Scientist: This site mixes small nonpolar side chains and exposed backbone with charges of both signs, so a binder must cover it without stranding polar groups. The target is a two-component response regulator from Rhizobium, possibly a single domain of it, and the binder is an antibody Fv.

The target sequence is MQRPFSFAGRFYLIVEDEYLAASSMVMALEDAGAEVAGPVSNVAGALKLVSERASKFEAAILDINLRGTMAHPAAERLAEEGIPFVVVTGYDCGSVPEPFSMMPCLNKPCDEQELLTVLAGLPVRRRPGLHRSI

The starting design is VH: QVQLQQWGAGLLKPSETLSLTCAVYGGSLSGDWWSWIRQPPGKGLEWIGEINHSGRTNYNPSLKSRVTMSVDTSKNQFSLKVSSVTAADTAVYFCARGNSGIGGMDVWGKGTTVTVSS VL: QSVLTQPPSASGTPGQRVSISCSGSSSLIRRTLVWWYQQLPGTAPKLLIFFDNDRPSGVPDRFSGSKSGTSASLAISGLRSEDEADYYCAAEDFFRRMWVFGTGTKVTVL

Here is the predicted structure of the unmutated complex.
Amino acid sequence: MQRPFSFAGRFYLIVEDEYLAASSMVMALEDAGAEVAGPVSNVAGALKLVSERASKFEAAILDINLRGTMAHPAAERLAEEGIPFVVVTGYDCGSVPEPFSMMPCLNKPCDEQELLTVLAGLPVRRRPGLHRSI
Amino acid sequence: QVQLQQWGAGLLKPSETLSLTCAVYGGSLSGDWWSWIRQPPGKGLEWIGEINHSGRTNYNPSLKSRVTMSVDTSKNQFSLKVSSVTAADTAVYFCARGNSGIGGMDVWGKGTTVTVSS
Amino acid sequence: QSVLTQPPSASGTPGQRVSISCSGSSSLIRRTLVWWYQQLPGTAPKLLIFFDNDRPSGVPDRFSGSKSGTSASLAISGLRSEDEADYYCAAEDFFRRMWVFGTGTKVTVL
Repeated sequence: MQRPFSFAGRFYLIVEDEYLAASSMVMALEDAGAEVAGPVSNVAGALKLVSERASKFEAAILDINLRGTMAHPAAERLAEEGIPFVVVTGYDCGSVPEPFSMMPCLNKPCDEQELLTVLAGLPVRRRPGLHRSI
Repeated sequence: QVQLQQWGAGLLKPSETLSLTCAVYGGSLSGDWWSWIRQPPGKGLEWIGEINHSGRTNYNPSLKSRVTMSVDTSKNQFSLKVSSVTAADTAVYFCARGNSGIGGMDVWGKGTTVTVSS
Repeated sequence: QSVLTQPPSASGTPGQRVSISCSGSSSLIRRTLVWWYQQLPGTAPKLLIFFDNDRPSGVPDRFSGSKSGTSASLAISGLRSEDEADYYCAAEDFFRRMWVFGTGTKVTVL
């Protein structure tokens, strides 16, 4: 019998500038037993948290538009660190631009159960080793 | 290189409307959010609200019913109005840039003293 | 109730290290990022620290920030007379859609 996915002890980054979406995500994750970093409302704040805690994050939730700035640099850094992520948007997921169109996508306001289901289905995180040889 | 210059009436009677303007030099209103902060004499800082170039706002909930902010993109300015003032609104009022890259207020005006007579 | 609590005052002699605490809820301190501002007498606040411990260009490295749990801290090493000022922490209250400043700490150089 396989064990069901457990959020307990897993660490998630929330990059989101809208109050309702962010508070719903925090509540859903913490109620499921996860730990949360954020929410942070800007790209540079997200990059700061990733730089300090990259090895700890199981996954991230990323809004593609943060206070009028596109989240490409945050997505690029998450991919570089092997941190999987879900895109969230107030727009139609079908109109999300590349590279975000290749990621799992959710419309805001997020259904809490749908969010947890998508996060549980993300790839097992690939963690780059600390290697200076290359 | 961004600099802020602010002005407005400094002496008001109770029930009047406070009106302040902040001009942005060495940069554009677009891309960042623009804040007003106040400081009563001998007291701490209180954030009033913020606005972006498209006119979207967030206001301190404790002041929201009396606060209106606006932008004039052709003049590269943003403004604050506070209606129905009382002596409790006596403060130094600062405008500031809410930097989208680092969050928080990284460039500040020099302040405008507003006194509401009792 | 979004409150960032700081001690009202702190003091030291020149060359000493002074630390200022900033306490708040998990949503203001632990989960996210903290800013610090210096306000010299009669002037506007100046950004001193952003993102918990990063310094803007021109801020000397004797100013440092740290965070543990629900408490953030600003340290001033090598205290100088020009450091006599009021210091404020700040954080974004995401649920109320506002910035919150700490209660402020007056640093006196003895």

How do they meet?

Colleague: Structures and binding changes alike are computed here, not measured in a lab. HC and LC mark the antibody's heavy and light chains, each numbered sequentially. The LC loops make most of the contacts, reaching target Tyr19, Glu30 and the stretch from Gly38 to Leu49. HC Trp33 and HC Glu50 meet target Arg67.

Scientist: The first step is LC F95D, in CDR-L3, where the phenylalanine rests against target Ser23. What happens?

Colleague: The modelled interface improves, and this becomes the running best. The aspartate hydrogen-bonds to target Ser23, while LC Arg97 gains contact with target Leu20 and LC Leu33 leaves target Leu49. A serine hydroxyl probably suits a polar partner better than a large ring.

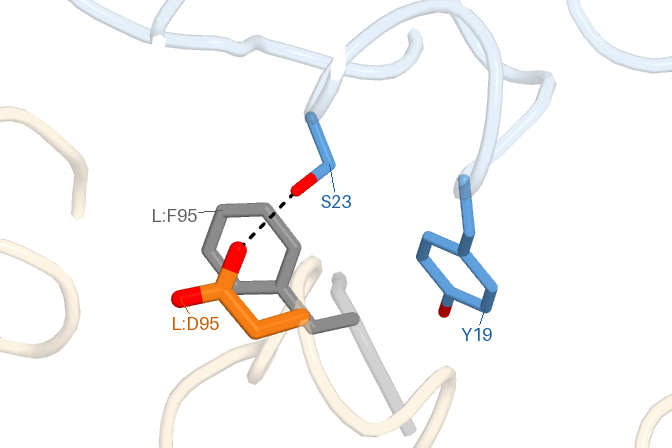
LC F95D is shown near target Tyr19 and Ser23, with the old side chain gray, the new one orange and target residues blue. Throughout, dashed lines are the polar contacts of just the one model drawn; the discussion ignores those that don't recur across predictions.

Scientist: LC Asn53, in CDR-L2, hydrogen-bonds to target Lys48. What does LC N53D do?

Colleague: It gives a poorer predicted binder and is dropped. The aspartate forms a salt bridge with target Lys48 but also sits close to target Glu52, a helical turn away. Repulsion there may outweigh the attraction.

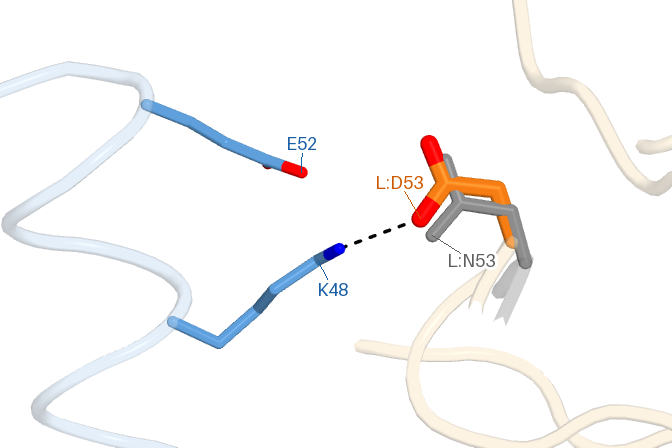
LC N53D is shown with target Lys48 and Glu52.

Scientist: In the same loop, LC Phe51 lies against target Ala44, Gly45 and Lys48. How about LC F51Y?

Colleague: That mutation is expected to reduce affinity, so phenylalanine stays. Tyrosine keeps the packing and adds a hydrogen bond to target Asn42, so the contacts do not explain the loss.

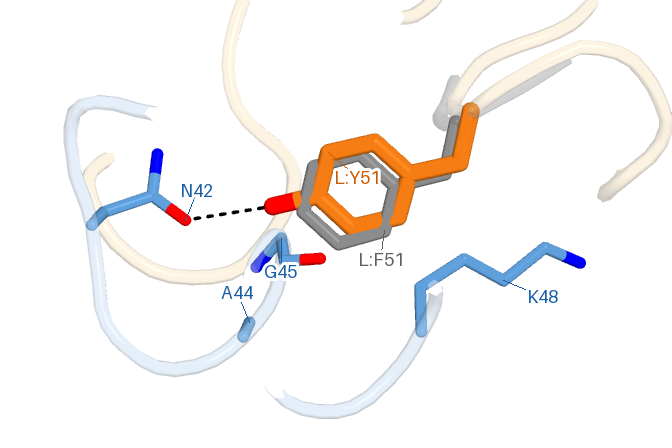
LC F51Y is shown with target Asn42, Ala44, Gly45 and Lys48.

Scientist: LC Thr32, in CDR-L1, touches target Gly38 and hydrogen-bonds to the backbone of target Pro39. What follows from LC T32I?

Colleague: The modelled interface deteriorates, and the running best stands. Isoleucine only grazes those residues and has no hydroxyl to offer. The lost bond is a likely cost, although LC Arg31 gains one to the backbone of target Gly38.

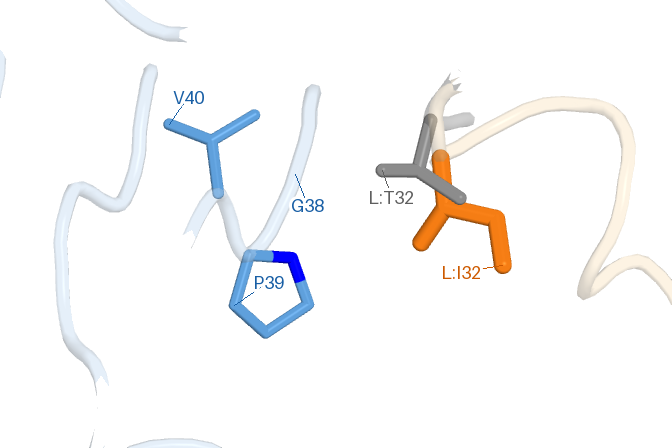
LC T32I is shown beside target Gly38, Pro39 and Val40.

Scientist: Next is HC S100K + LC R31F. The CDR-H3 serine just brushes target Asn42, Arg67 and Thr69. The CDR-L1 arginine forms a salt bridge with target Glu30, touches Val36 and pairs backbone to backbone with Gly38.

Colleague: By the model, this design is far less likely to bind, and it is set aside. No reliable bound arrangement emerges. Losing the salt bridge could matter, as could placing lysine near target Arg67, but the effects cannot be separated.

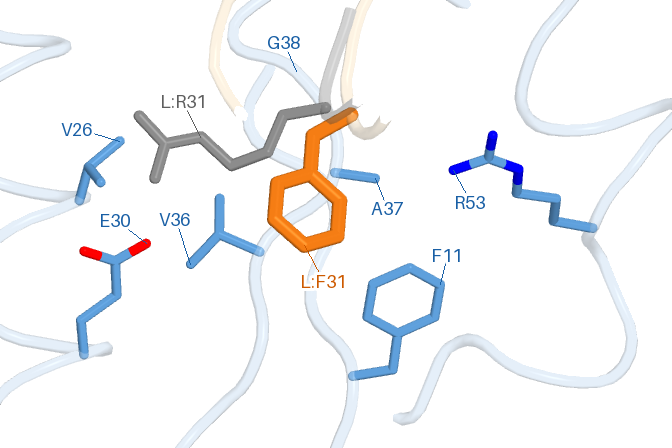
LC R31F is shown with target residues including Val26, Glu30, Val36 and Gly38.

Scientist: What about LC N53Q + LC M98F? The asparagine bonds to target Lys48, and the CDR-L3 methionine hardly reaches target Tyr19.

Colleague: The pair is predicted to be severely damaging, and neither is kept. The antibody's placement is too uncertain to read contacts from, and neither mutation can be singled out.

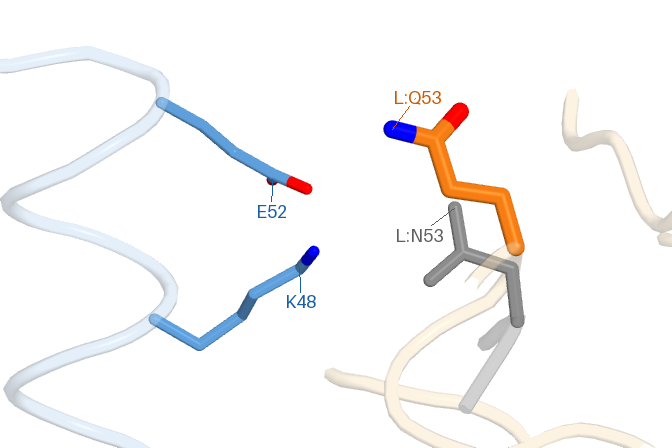
LC N53Q is shown with target Lys48 and Glu52.

Scientist: LC R30Y replaces a CDR-L1 arginine in glancing contact with target Arg53. Does that matter?

Colleague: It is predicted to be tolerated, with essentially no change, so the running best stays. The tyrosine makes a hydrogen bond involving backbone with target Arg53. This position may be too peripheral to contribute much.

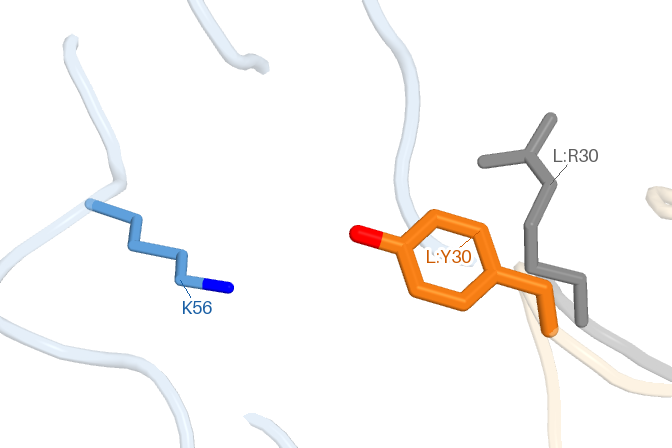
LC R30Y is shown with target Lys56.

Scientist: Now take LC T32I + LC F51E, changing the threonine at target Gly38 and Pro39 and the ring over target Ala44, Gly45 and Lys48.

Colleague: The result is a far poorer predicted binder, and it is discarded. There is no dependable pose to inspect. Since it fares worse than LC T32I alone, glutamate probably adds harm, perhaps by putting a charge where the ring covers a largely nonpolar patch.

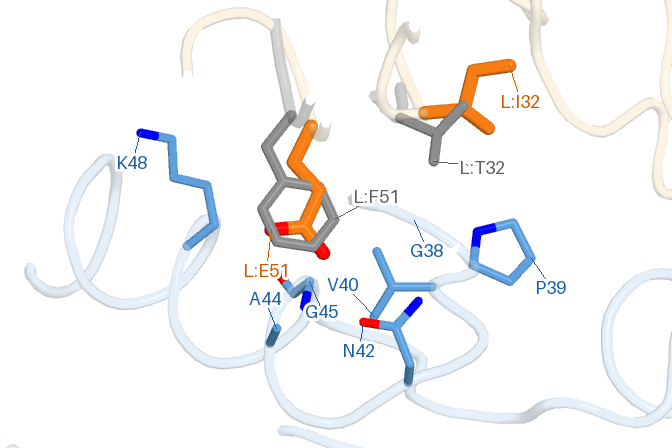
LC T32I + LC F51E is shown with target residues including Gly38, Pro39, Ala44, Gly45 and Lys48.

Scientist: And LC F51M + LC N53D, replacing that same ring and the asparagine bonded to target Lys48?

Colleague: Together they are expected to reduce affinity, so both are left behind. Methionine covers the same residues as the ring, and aspartate again pairs with target Lys48 close to Glu52. LC N53D is unfavorable alone, which leaves methionine's share unclear.

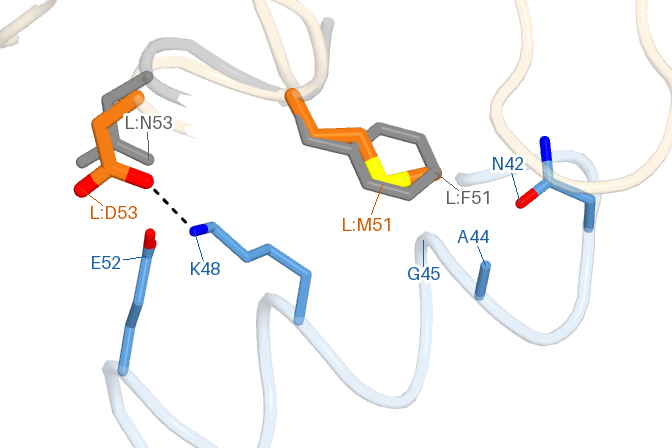
LC F51M + LC N53D is shown with target Asn42, Ala44, Gly45, Lys48 and Glu52.

Scientist: LC R31M changes only the arginine that meets target Glu30, Val36 and Gly38. How does it fare?

Colleague: The modelled interface deteriorates sharply, so arginine stays. Methionine preserves the contact with target Val36 and the backbone pairing, but loses the salt bridge to Glu30. Elsewhere, LC Glu92 loses its bridge to target Arg67, and LC Arg30 gains one to target Glu35. The charge at LC position 31 seems to supply something that a long nonpolar chain cannot.

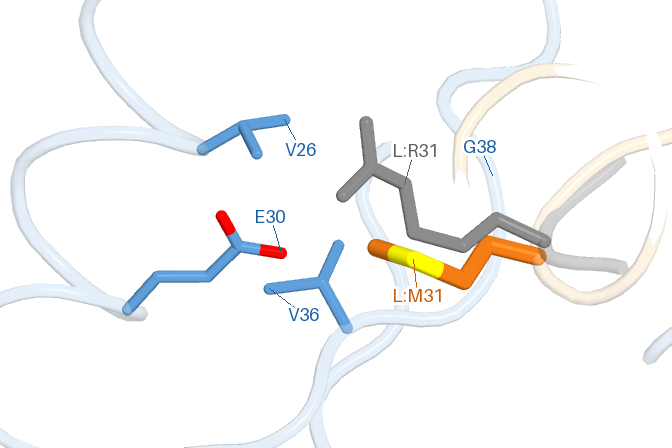
LC R31M is shown with target Val26, Glu30, Val36 and Gly38.

Scientist: HC Glu50, in CDR-H2, forms a salt bridge with target Arg67. What comes of HC E50R?

Colleague: Binding becomes less likely, by the model, and the glutamate is retained. The new arginine settles against target Tyr19, while LC Glu92 loses its bonds to target Ser41 and Arg67. Depriving target Arg67 of its acidic partners is the probable cost.

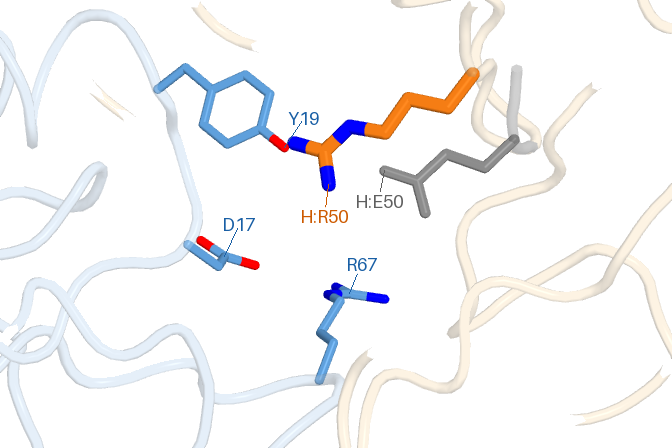
HC E50R is shown with target Asp17, Tyr19 and Arg67.

Scientist: HC G103R puts a side chain on a CDR-H3 glycine that scarcely meets target Asn42. What is the prediction?

Colleague: It is predicted to be damaging and is not carried forward. The arginine hydrogen-bonds to target Tyr19 and Ser41, and its loop gains bonds to target Asn42. However, it presses against the like charge of target Arg67, which loses its salt bridge with LC Glu92. That disturbance apparently outweighs the new bonds.

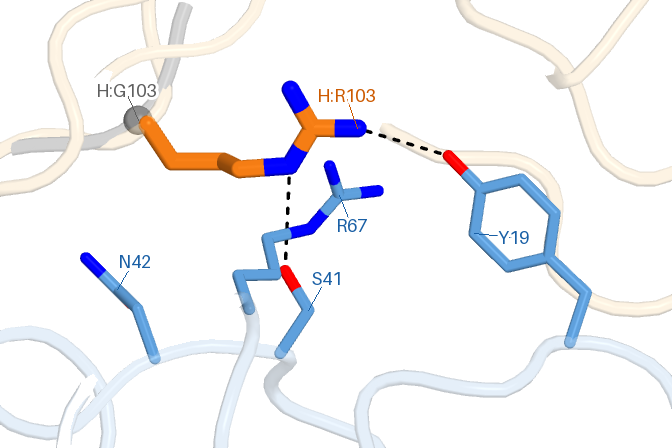
HC G103R is shown with target Tyr19, Ser41, Asn42 and Arg67.

Scientist: Consider HC S100N + LC F51Y. The serine skims target Asn42, Arg67 and Thr69, and the phenylalanine covers target Ala44, Gly45 and Lys48.

Colleague: Predicted binding is about the same, leaving the running best in place. Asparagine hydrogen-bonds to target Thr69, while tyrosine keeps the packing and bonds to target Asn42 and the Gly45 backbone. Since LC F51Y alone is unfavorable, the asparagine may be offsetting it.

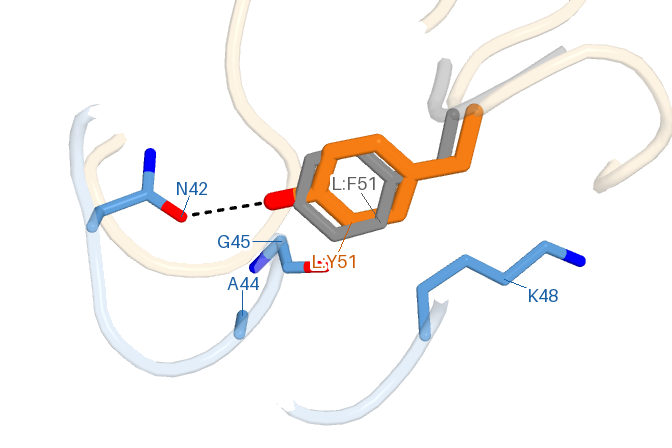
LC F51Y is shown beside target Asn42, Ala44, Gly45 and Lys48.

Scientist: What about HC S100L + LC T32I? That changes the same lightly engaged serine and the threonine bonded to the backbone of target Pro39.

Colleague: This step is expected to enhance affinity, and both mutations join the running best. Leucine lies against target Arg67, and HC Trp33 gains a hydrogen bond to that residue's backbone. Isoleucine again makes little contact, while LC Arg31 adds contact with target Val26 and a bond to the Gly38 backbone. Because LC T32I alone is unfavorable, the gain points to leucine, which plausibly supports the nonpolar stem of target Arg67 without disturbing its salt bridges.

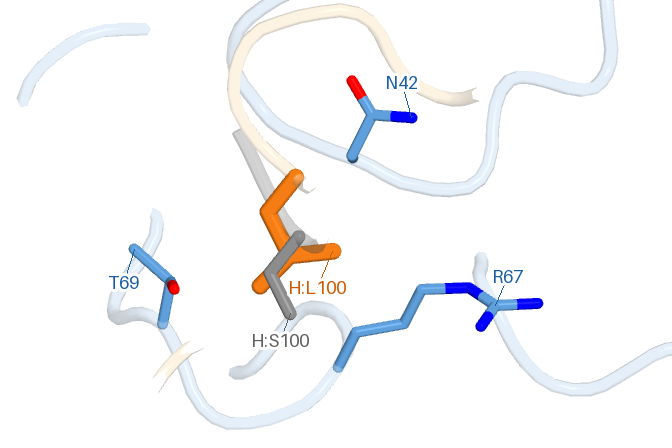
HC S100L is shown with target Asn42, Arg67 and Thr69.

Scientist: In that design, LC Arg97 in CDR-L3 leans on target Tyr19. What does LC R97Q do?

Colleague: It is predicted to be advantageous and is kept. Glutamine fits against both target Tyr19 and Leu20, and HC Arg56 gains a salt bridge to target Asp17. A shorter, neutral side chain may sit more comfortably on this hydrophobic patch.

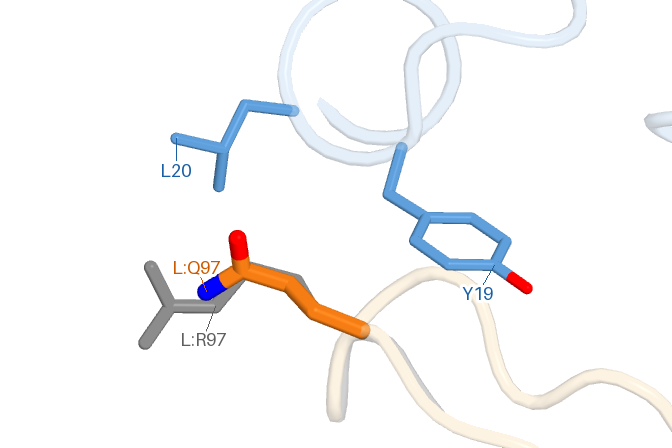
LC R97Q is shown with target Tyr19 and Leu20.

Scientist: Which design is best overall?

Colleague: The one carrying HC S100L + LC T32I + LC F95D + LC R97Q. It is a far better predicted binder than the start, with a confidently modelled interface.

Its sequence is VH: QVQLQQWGAGLLKPSETLSLTCAVYGGSLSGDWWSWIRQPPGKGLEWIGEINHSGRTNYNPSLKSRVTMSVDTSKNQFSLKVSSVTAADTAVYFCARGNLGIGGMDVWGKGTTVTVSS VL: QSVLTQPPSASGTPGQRVSISCSGSSSLIRRILVWWYQQLPGTAPKLLIFFDNDRPSGVPDRFSGSKSGTSASLAISGLRSEDEADYYCAAEDFDRQMWVFGTGTKVTVL

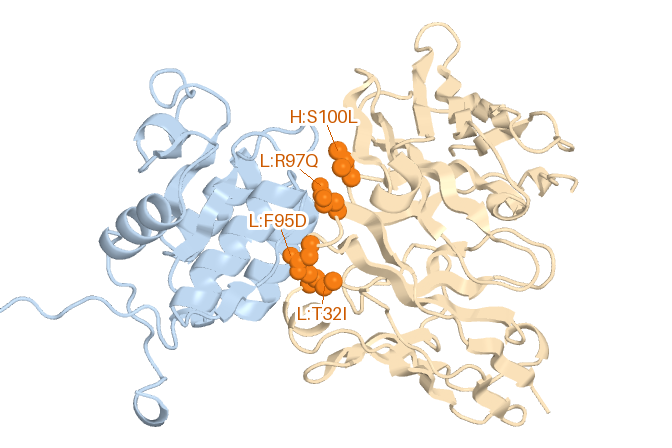
The whole final complex is shown with the target pale blue, the binder pale orange and side chains that differ from the start as orange spheres.

Scientist: So what does this target want from a binder?

Colleague: The predictions favor arginine at LC position 31, facing target Glu30. Around target Arg67, they favor the acids HC Glu50 and LC Glu92, with nonpolar support from HC Trp33 and HC Leu100. LC Phe51 suits the helix at target Ala44 and Gly45, and neutral LC Asn53 suits target Lys48. Along the helix from target Tyr19 to Ser23, they favor neutral LC Gln97 and a hydrogen-bond acceptor, LC Asp95. LC Leu33 and LC Phe94 also provide packing but are never varied, and LC Ile32 has no demonstrated benefit of its own.

The predictions discourage removing the charge that meets target Glu30, bringing arginine close to target Arg67, adding an acid near target Glu52, or replacing LC Phe51 with an acid. They favor a new hydrogen bond or salt bridge only when its surroundings suit it too.